# Designing a nanobody against ribosomal protein bS6

The target is bS6, a protein of the small ribosomal subunit, here from Bacteroidota. Its binding site spans a helix, a strand and nearby loops, mixing charged and hydrophobic side chains.

Target sequence: MKRHYETVFILTPVLSQIKVEETVEKIQNFLKEKNAMVEYHESWGLKKLAYSINNKTTGYYELIQFQIDYTKASKNKNIISDLDLNFKRDEKVIRFLTVKLDKYALVYAKNRIQKIKSFKIDNYDR

Starting nanobody: DVQLVESGGGLVQAGGSLRLSCAASGFTLSSKWEYWGRQAPGKGREWVSDISVNTGDTYYASSVKGRFTISRDNAKNTLYLQMNNLKPEDTALYYCVKTYQLAEGLYEKVWGQGTQVTVSS

The two are predicted to dock like this:
């Protein structure tokens, strides 16, 4: 059985762009090493937080969507808990949310990705 | 909103002991994971030890295993680090981090300001 997940994590605003990219790459490589398939990644940039976290009012938002095939070996069984361990121990991560996408949320996510790609193509022609 | 306050740092001779405390204020929710980190002068931050609140499982960095003990007082919602046989290499700003579950799958981390530990030779 394949299940689709979305993780959104917020990084401290006191990072260089290079450090933001390194953290995202670390998470993507962790997922790939655990045989999860990274399906989509989107950076939302520096955003205002709904409330202050550790005296920060902004943070770098990152979104990763991935798929886990639970019909494969037992090492896929602990991926979400291991991902949570990665986030909790990473000094750069201030908040994280991982959710399983049901079939309606998955359709919405795919449609949103197609819409984003369509806007990029139209903009390049100009 | 939530504040973490570390205490118990200070100047100590090599071979000595200190006990660090981390108290939370501002709300009554229990965290899910708690850890101690440290930052030595001119170095990056280093994870030292963590504890799972629900299971009580403890983990240690190899550099401190056997010398440091992490523990909690559940009634006081207070995290401790007992540091024995201190070495000059242990000189650092020690800070606690608590991870709270705000909703299913949603976690938020809170850091304290830290408490200075200085170990003289």
């Amino acid at each position: 059985m394949k299940r689709h997940y979305e993780t959104v994590f917020i990084l401290t605003p006191v990072l260089s762009q290079i450090k933001v990219e390194e953290t995202v790459e670390k998470i993507q490589n962790f997922l790939k090493e655990k045989n999860a398939m990274v399906e989509y990644h989107e950076s939302w940039g520096l955003k205002k937080l709904a409330y202050s976290i550790n005296n920060k009012t902004t943070g770098y938002y990152e979104l990763i969507q991935f798929q886990i095939d639970y019909t494969k070996a037992s090492k896929n069984k602990n991926i979400i808990s291991d991902l949570d361990l990665n986030f909790k121990r990473d000094e750069k991560v201030i908040r994280f949310l991982t959710v399983k996408l049901d079939k309606y949320a998955l359709v919405y996510a795919k449609n949103r990705i197609q819409k984003i790609k369509s806007f990029k193509i139209d903009n390049y022609d100009r | 909103d939530v504040q973490l306050v570390e205490s118990g740092g200070g100047l100590v001779q090599a071979g000595g002991s200190l006990r660090l405390s981390c108290a939370a204020s501002g709300f009554t929710l229990s965290s899910k994971w708690e850890y101690w980190g440290r930052q030595a002068p001119g170095k990056g931050r280093e994870w030292v030890s963590d504890i799972s609140v629900n299971t009580g499982d403890t983990y240690y960095a190899s550099s401190v295993k056997g010398r440091f003990t992490i523990s909690r007082d559940n009634a006081k919602n207070t995290l401790y680090l007992q540091m024995n046989n201190l070495k000059p290499e242990d000189t650092a700003l020690y800070y606690c981090v608590k991870t709270y579950q705000l909703a299913e799958g949603l976690y938020e981390k809170v850091w304290g300001q830290g408490t200075q530990v200085t170990v003289s030779s």

Residues are numbered sequentially along each chain, without an antibody numbering scheme. Every structure and binding effect here is computed rather than measured. Each mutant is built on the template, meaning the best design so far, beginning with the starting nanobody.

## 1. L102Y, E108I and K109G

Does this mutant show enhanced predicted affinity over the template?

Result: No, greatly diminished. In the template's CDR3 loop, Glu108 forms a salt bridge with target Arg95 and a hydrogen bond with target Tyr51. Its neighbour Lys109 hydrogen-bonds to the target backbone at Phe87, Lys88, Asp90 and Val93, while binder Leu102 is peripheral. The mutant cannot be placed reliably, but losing those polar side chains is a likely cause. The template stays.

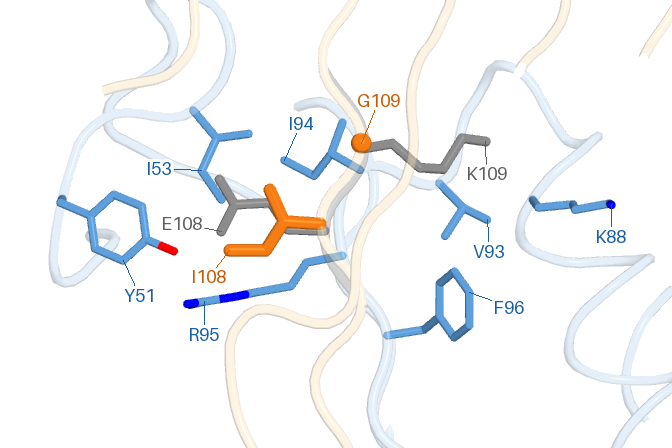
K109G and E108I overlaid on the template's pose near target Tyr51, Lys88 and Arg95, with old side chains gray, new ones orange and target residues blue. Throughout, dashed lines are the polar contacts of just the one model drawn; the discussion ignores those that don't recur across predictions.

## 2. E104L and G105Q

Do these mutations give the target a stronger predicted partner?

Result: No, a far weaker one. Binder Glu104 only grazes target Leu97, but Gly105 makes a backbone hydrogen bond with target Thr98. Glycine allows conformations that other residues resist, so glutamine may distort this pairing, though the mutant's position is uncertain. Neither mutation is kept.

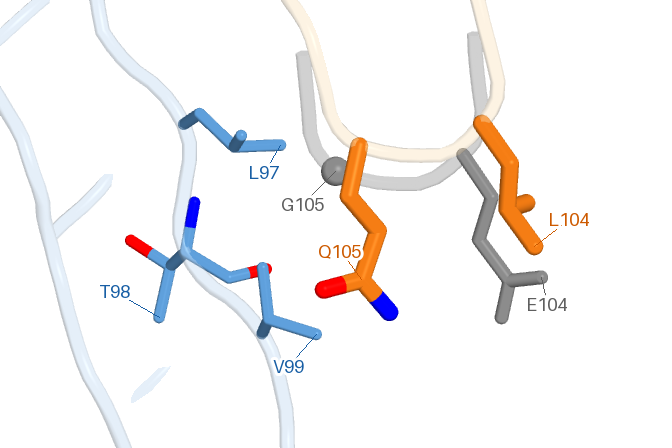
G105Q and E104L beside target Leu97, Thr98 and Val99.

## 3. Y59L, Y107H and V110I

Is this mutant expected to bind better or worse than the template?

Result: Worse, so it is set aside. Binder Tyr107 rests against target Phe96 and pairs with its backbone, whereas Tyr59 and Val110 hardly reach the target. Histidine's smaller, more polar ring may cover Phe96 less well, but no dependable model confirms this.

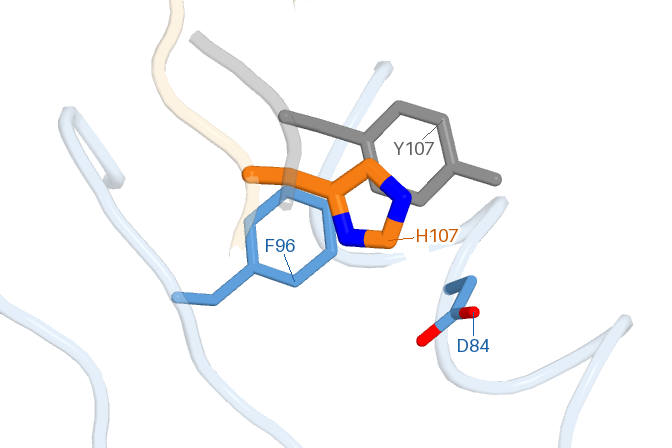
Y107H near target Asp84 and Phe96.

## 4. Y35N and K109Y

Do these mutations leave predicted binding intact?

Result: No, they impair it severely and are dropped. Binder Tyr35 hydrogen-bonds to target Glu91, which the shorter asparagine may not reach. Tyrosine at binder position 109 lacks lysine's ammonium group, well suited to a cluster of backbone carbonyls. The new contacts are unresolved, and either change could be responsible.

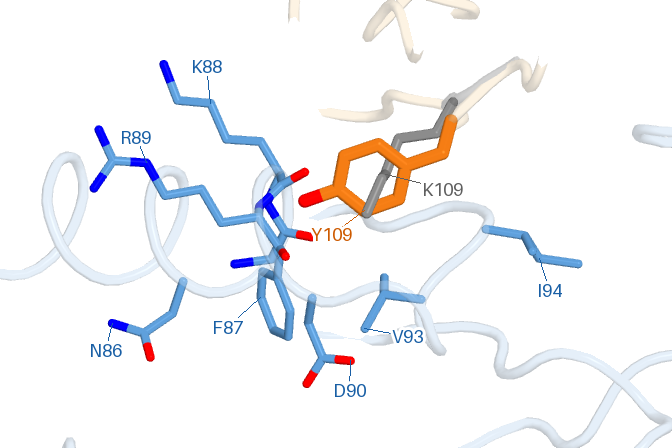
K109Y overlaid on the template's pose near target Phe87, Lys88, Asp90 and Val93.

## 5. L102Y, E108A and K109M

Is the prediction for this set a gain, a loss or a wash?

Result: A large loss, and the template stands. Methionine approximates the shape of binder Lys109 but cannot donate its side-chain hydrogen bonds, and alanine removes the charge facing target Arg95. No clear binding mode emerges, and the combined mutations leave open whether shape alone would suffice at 109.

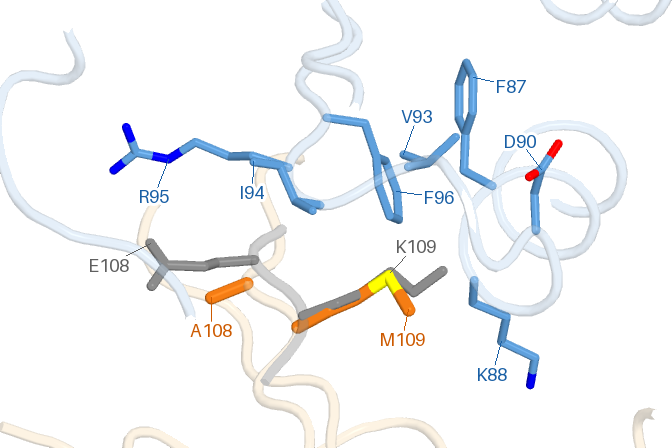
K109M and E108A overlaid on the template's pose near target Lys88, Val93 and Arg95.

## 6. Y35S, D50E and Y107R

Is computed affinity enhanced in this mutant?

Result: No, sharply diminished, so nothing carries forward. In the template, Tyr35 bonds to target Glu91, Asp50 forms a salt bridge with target Arg89, and Tyr107 covers target Phe96. Glutamate keeps the charge but lengthens the reach, while the other changes remove aromatic rings. Without a trustworthy structure, all three remain suspects.

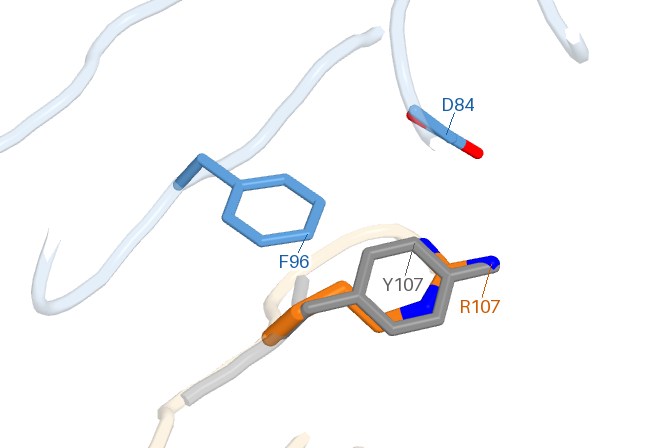
Y107R beside target Asp84 and Phe96.

## 7. Y59V and G105S

Should we expect a stronger partner for the target from this pair?

Result: No, a weaker one is predicted, and the template remains. Binder Tyr59 only brushes target Arg89, so suspicion falls on Gly105, where even serine may upset the pairing with target Thr98. The mutant's geometry is too uncertain to check this.

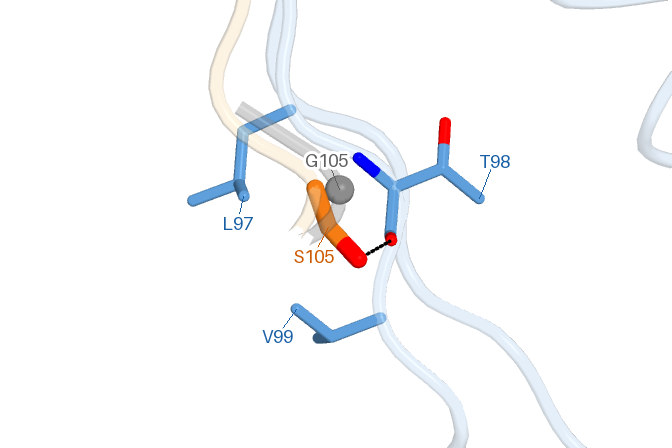
G105S near target Leu97, Thr98 and Val99.

## 8. E108L and K109I

Would this mutant bind better or worse than the template?

Result: Far worse, by prediction, and it is discarded. Both original binder residues pack against the target as well as bonding to it. Leucine and isoleucine offer only hydrophobic surface, which suggests that packing cannot replace the polar bonds here, although their actual contacts are unknown.

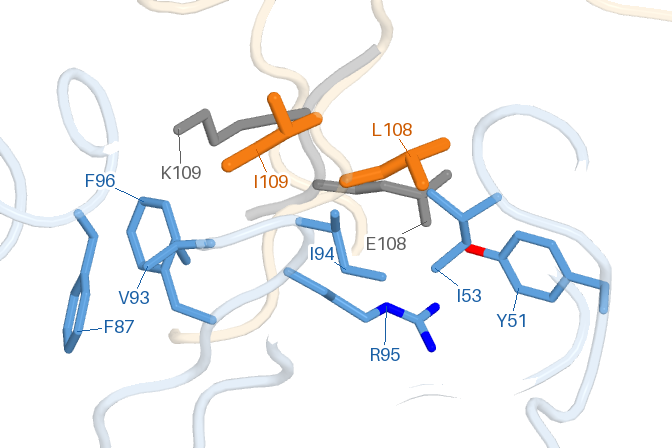
K109I and E108L overlaid on the template's pose near target Tyr51, Val93 and Arg95.

## 9. D50Y, G105N and Y107F

Does modelled binding survive these mutations intact?

Result: No, it is badly impaired, and the template is retained. Phenylalanine preserves the ring facing target Phe96. Losing the charge opposite target Arg89, or the glycine opposite target Thr98, therefore seems a likelier cause, though the mutant has no settled placement.

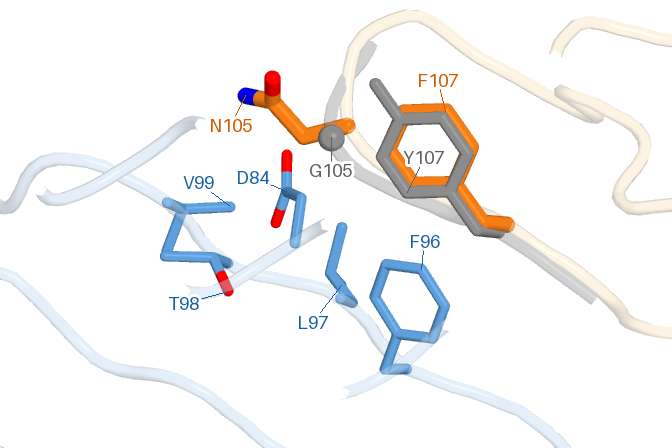
Y107F and G105N near target Phe96, Leu97 and Thr98.

## 10. Y107V, K109I and V110H

A quick check on these three: gain, loss or wash?

Result: A large predicted loss, so none is kept. The binder gives up both its ring against target Phe96 and the lysine that reaches the end of the target helix. These probably matter more than Val110, which skims target Asn54, but the new arrangement is undetermined.

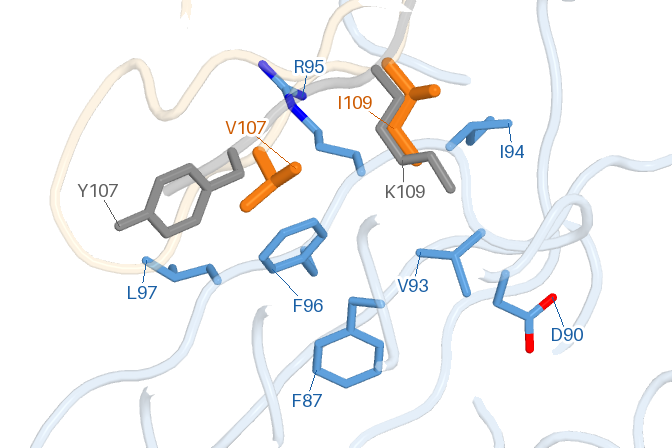
K109I and Y107V overlaid on the template's pose near target Phe87, Val93 and Phe96.

## 11. S52N and G105D

Does this pair enhance predicted affinity over the template?

Result: No, it falls steeply, and the template holds. Binder Ser52 has no lasting target contact, which points again to Gly105. No reliable complex is obtained, but aspartate may restrict the backbone that pairs with target Thr98.

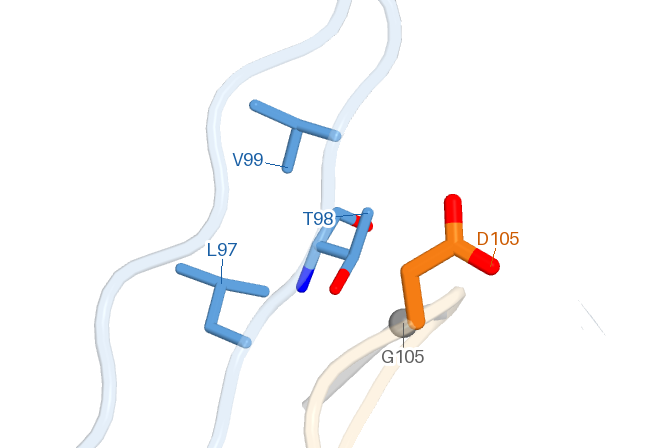
G105D overlaid on the template's pose beside target Leu97, Thr98 and Val99.

## 12. T99H and G105D

Does the target get a stronger modelled partner here?

Result: No, a much weaker one, which is dropped. Binder Thr99 lies against target Phe96, where histidine may be too bulky. The new contacts are unclear, and a second loss with G105D strengthens the case against that mutation without isolating it.

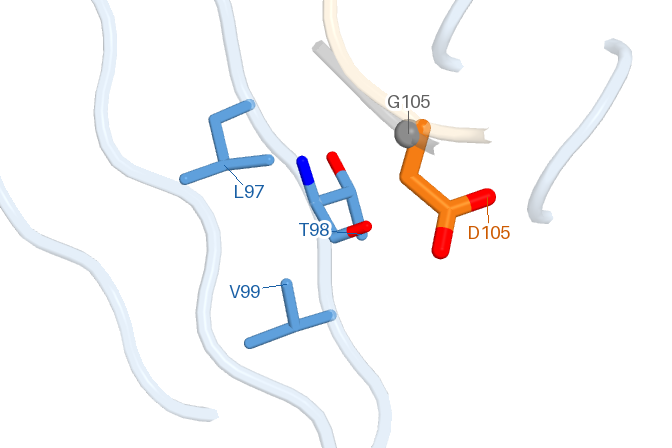
G105D superimposed on the template's pose, with target Leu97 to Val99.

## 13. Y35S, G105Y and L106Y

Is binding predicted to be better or worse with these mutations?

Result: Far worse, leaving the template unchanged. Binder Leu106 nestles against target Arg95 and Leu97. Adjacent tyrosines may crowd this strand, while serine probably loses the bond from binder Tyr35 to target Glu91. Where the mutant would sit is uncertain.

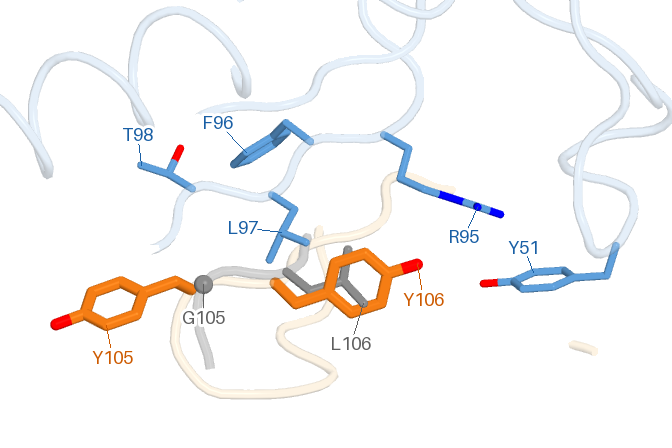
L106Y and G105Y near target Arg95, Leu97 and Thr98.

## 14. D50Q, L106R and E108F

Is computed binding left intact by this set?

Result: No, it is heavily impaired, and the set is rejected. The binder loses the acids paired with target Arg89 and Arg95, and gains an arginine where Leu106 meets the latter. A charge mismatch is plausible, though no convincing structure shows it.

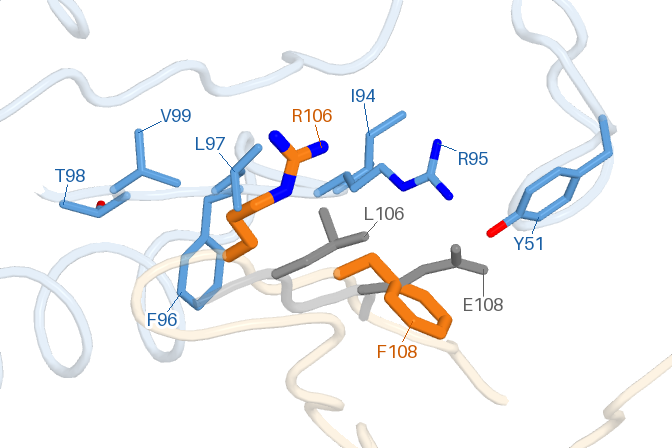
L106R and E108F overlaid on the template's pose near target Tyr51, Arg95 and Leu97.

## 15. S31D, W33F and T55N

Do these mutations add up to a gain, a loss or a wash?

Result: A predicted gain, and this mutant becomes the template. Binder Trp33 packs against target Asp84 and Lys88, whereas Phe33 meets Leu85, Lys88 and Arg89, so the smaller ring may fit the helix better. Binder positions 31 and 55 make no persistent contact before or after, but may still contribute.

Elsewhere, binder Thr99 shifts from target Phe96 to Lys88, which binder Tyr107 now also touches. Binder Lys109 and Trp111 lose their backbone hydrogen bonds to target Asn54.

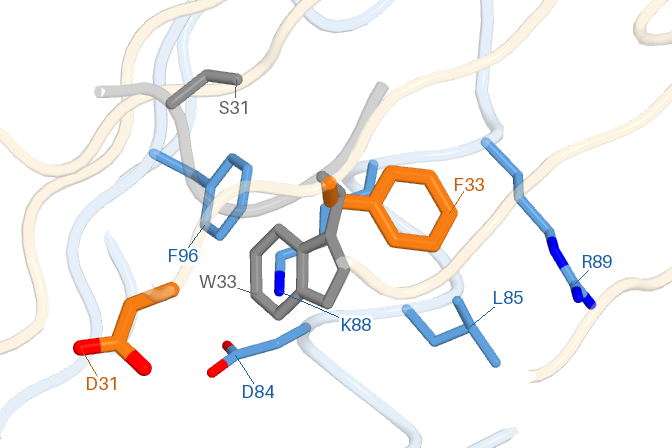
W33F and S31D with target Asp84, Leu85, Lys88 and Arg89.

## 16. V53S and T99N

Does this mutant show enhanced predicted affinity over the new template?

Result: Yes, enhanced, and both mutations are kept. Binder Asn99 packs against target Lys88 as threonine does, and adds a hydrogen bond to its backbone. The amide's longer reach plausibly explains the gain, although V53S, which has no steady contact either way, is not tested separately.

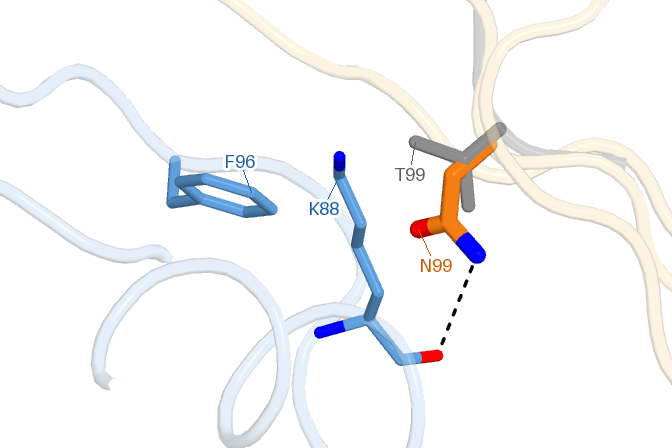
T99N beside target Lys88 and Phe96.

## What the target wants from a binder

The best design is mutant 16, carrying S31D, W33F, V53S, T55N and T99N. It is predicted to bind far better than the start, with moderate confidence in its modelled interface.

Final sequence: DVQLVESGGGLVQAGGSLRLSCAASGFTLSDKFEYWGRQAPGKGREWVSDISSNNGDTYYASSVKGRFTISRDNAKNTLYLQMNNLKPEDTALYYCVKNYQLAEGLYEKVWGQGTQVTVSS

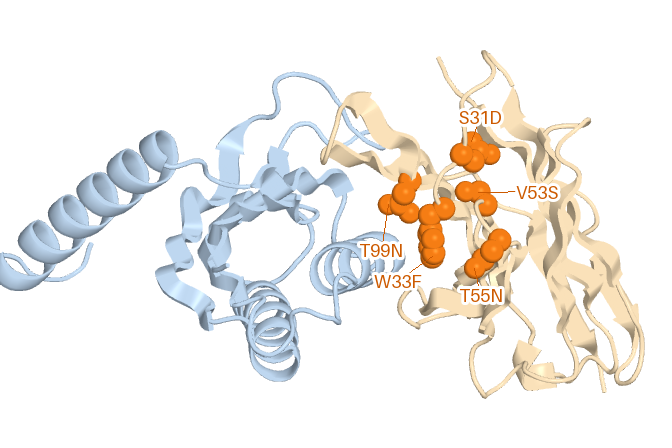
The final complex, with the target pale blue, the binder pale orange and side chains changed from the start as orange spheres.

The predictions favor a CDR3 whose backbone pairs with the target strand, joining binder Gly105, Tyr107 and Lys109 to target Thr98, Phe96 and Ile94. Along this binder stretch, they favor glycine at 105, leucine at 106, an aromatic ring at 107, an acid at 108 facing target Arg95, and lysine at 109 to engage backbone carbonyls.

Around that core, the favored binder keeps Asp50 opposite target Arg89 and offers target Glu91 hydrogen bonds from Tyr35, Tyr95 and Trp111. Against the helix, phenylalanine at 33 and asparagine at 99 accompany the predicted gains.

The predictions disfavor adding a side chain at 105, removing the charges at 108 and 109, shortening Tyr35 or replacing Asp50. Because every mutant combines mutations, each preference is an inference from the overall pattern.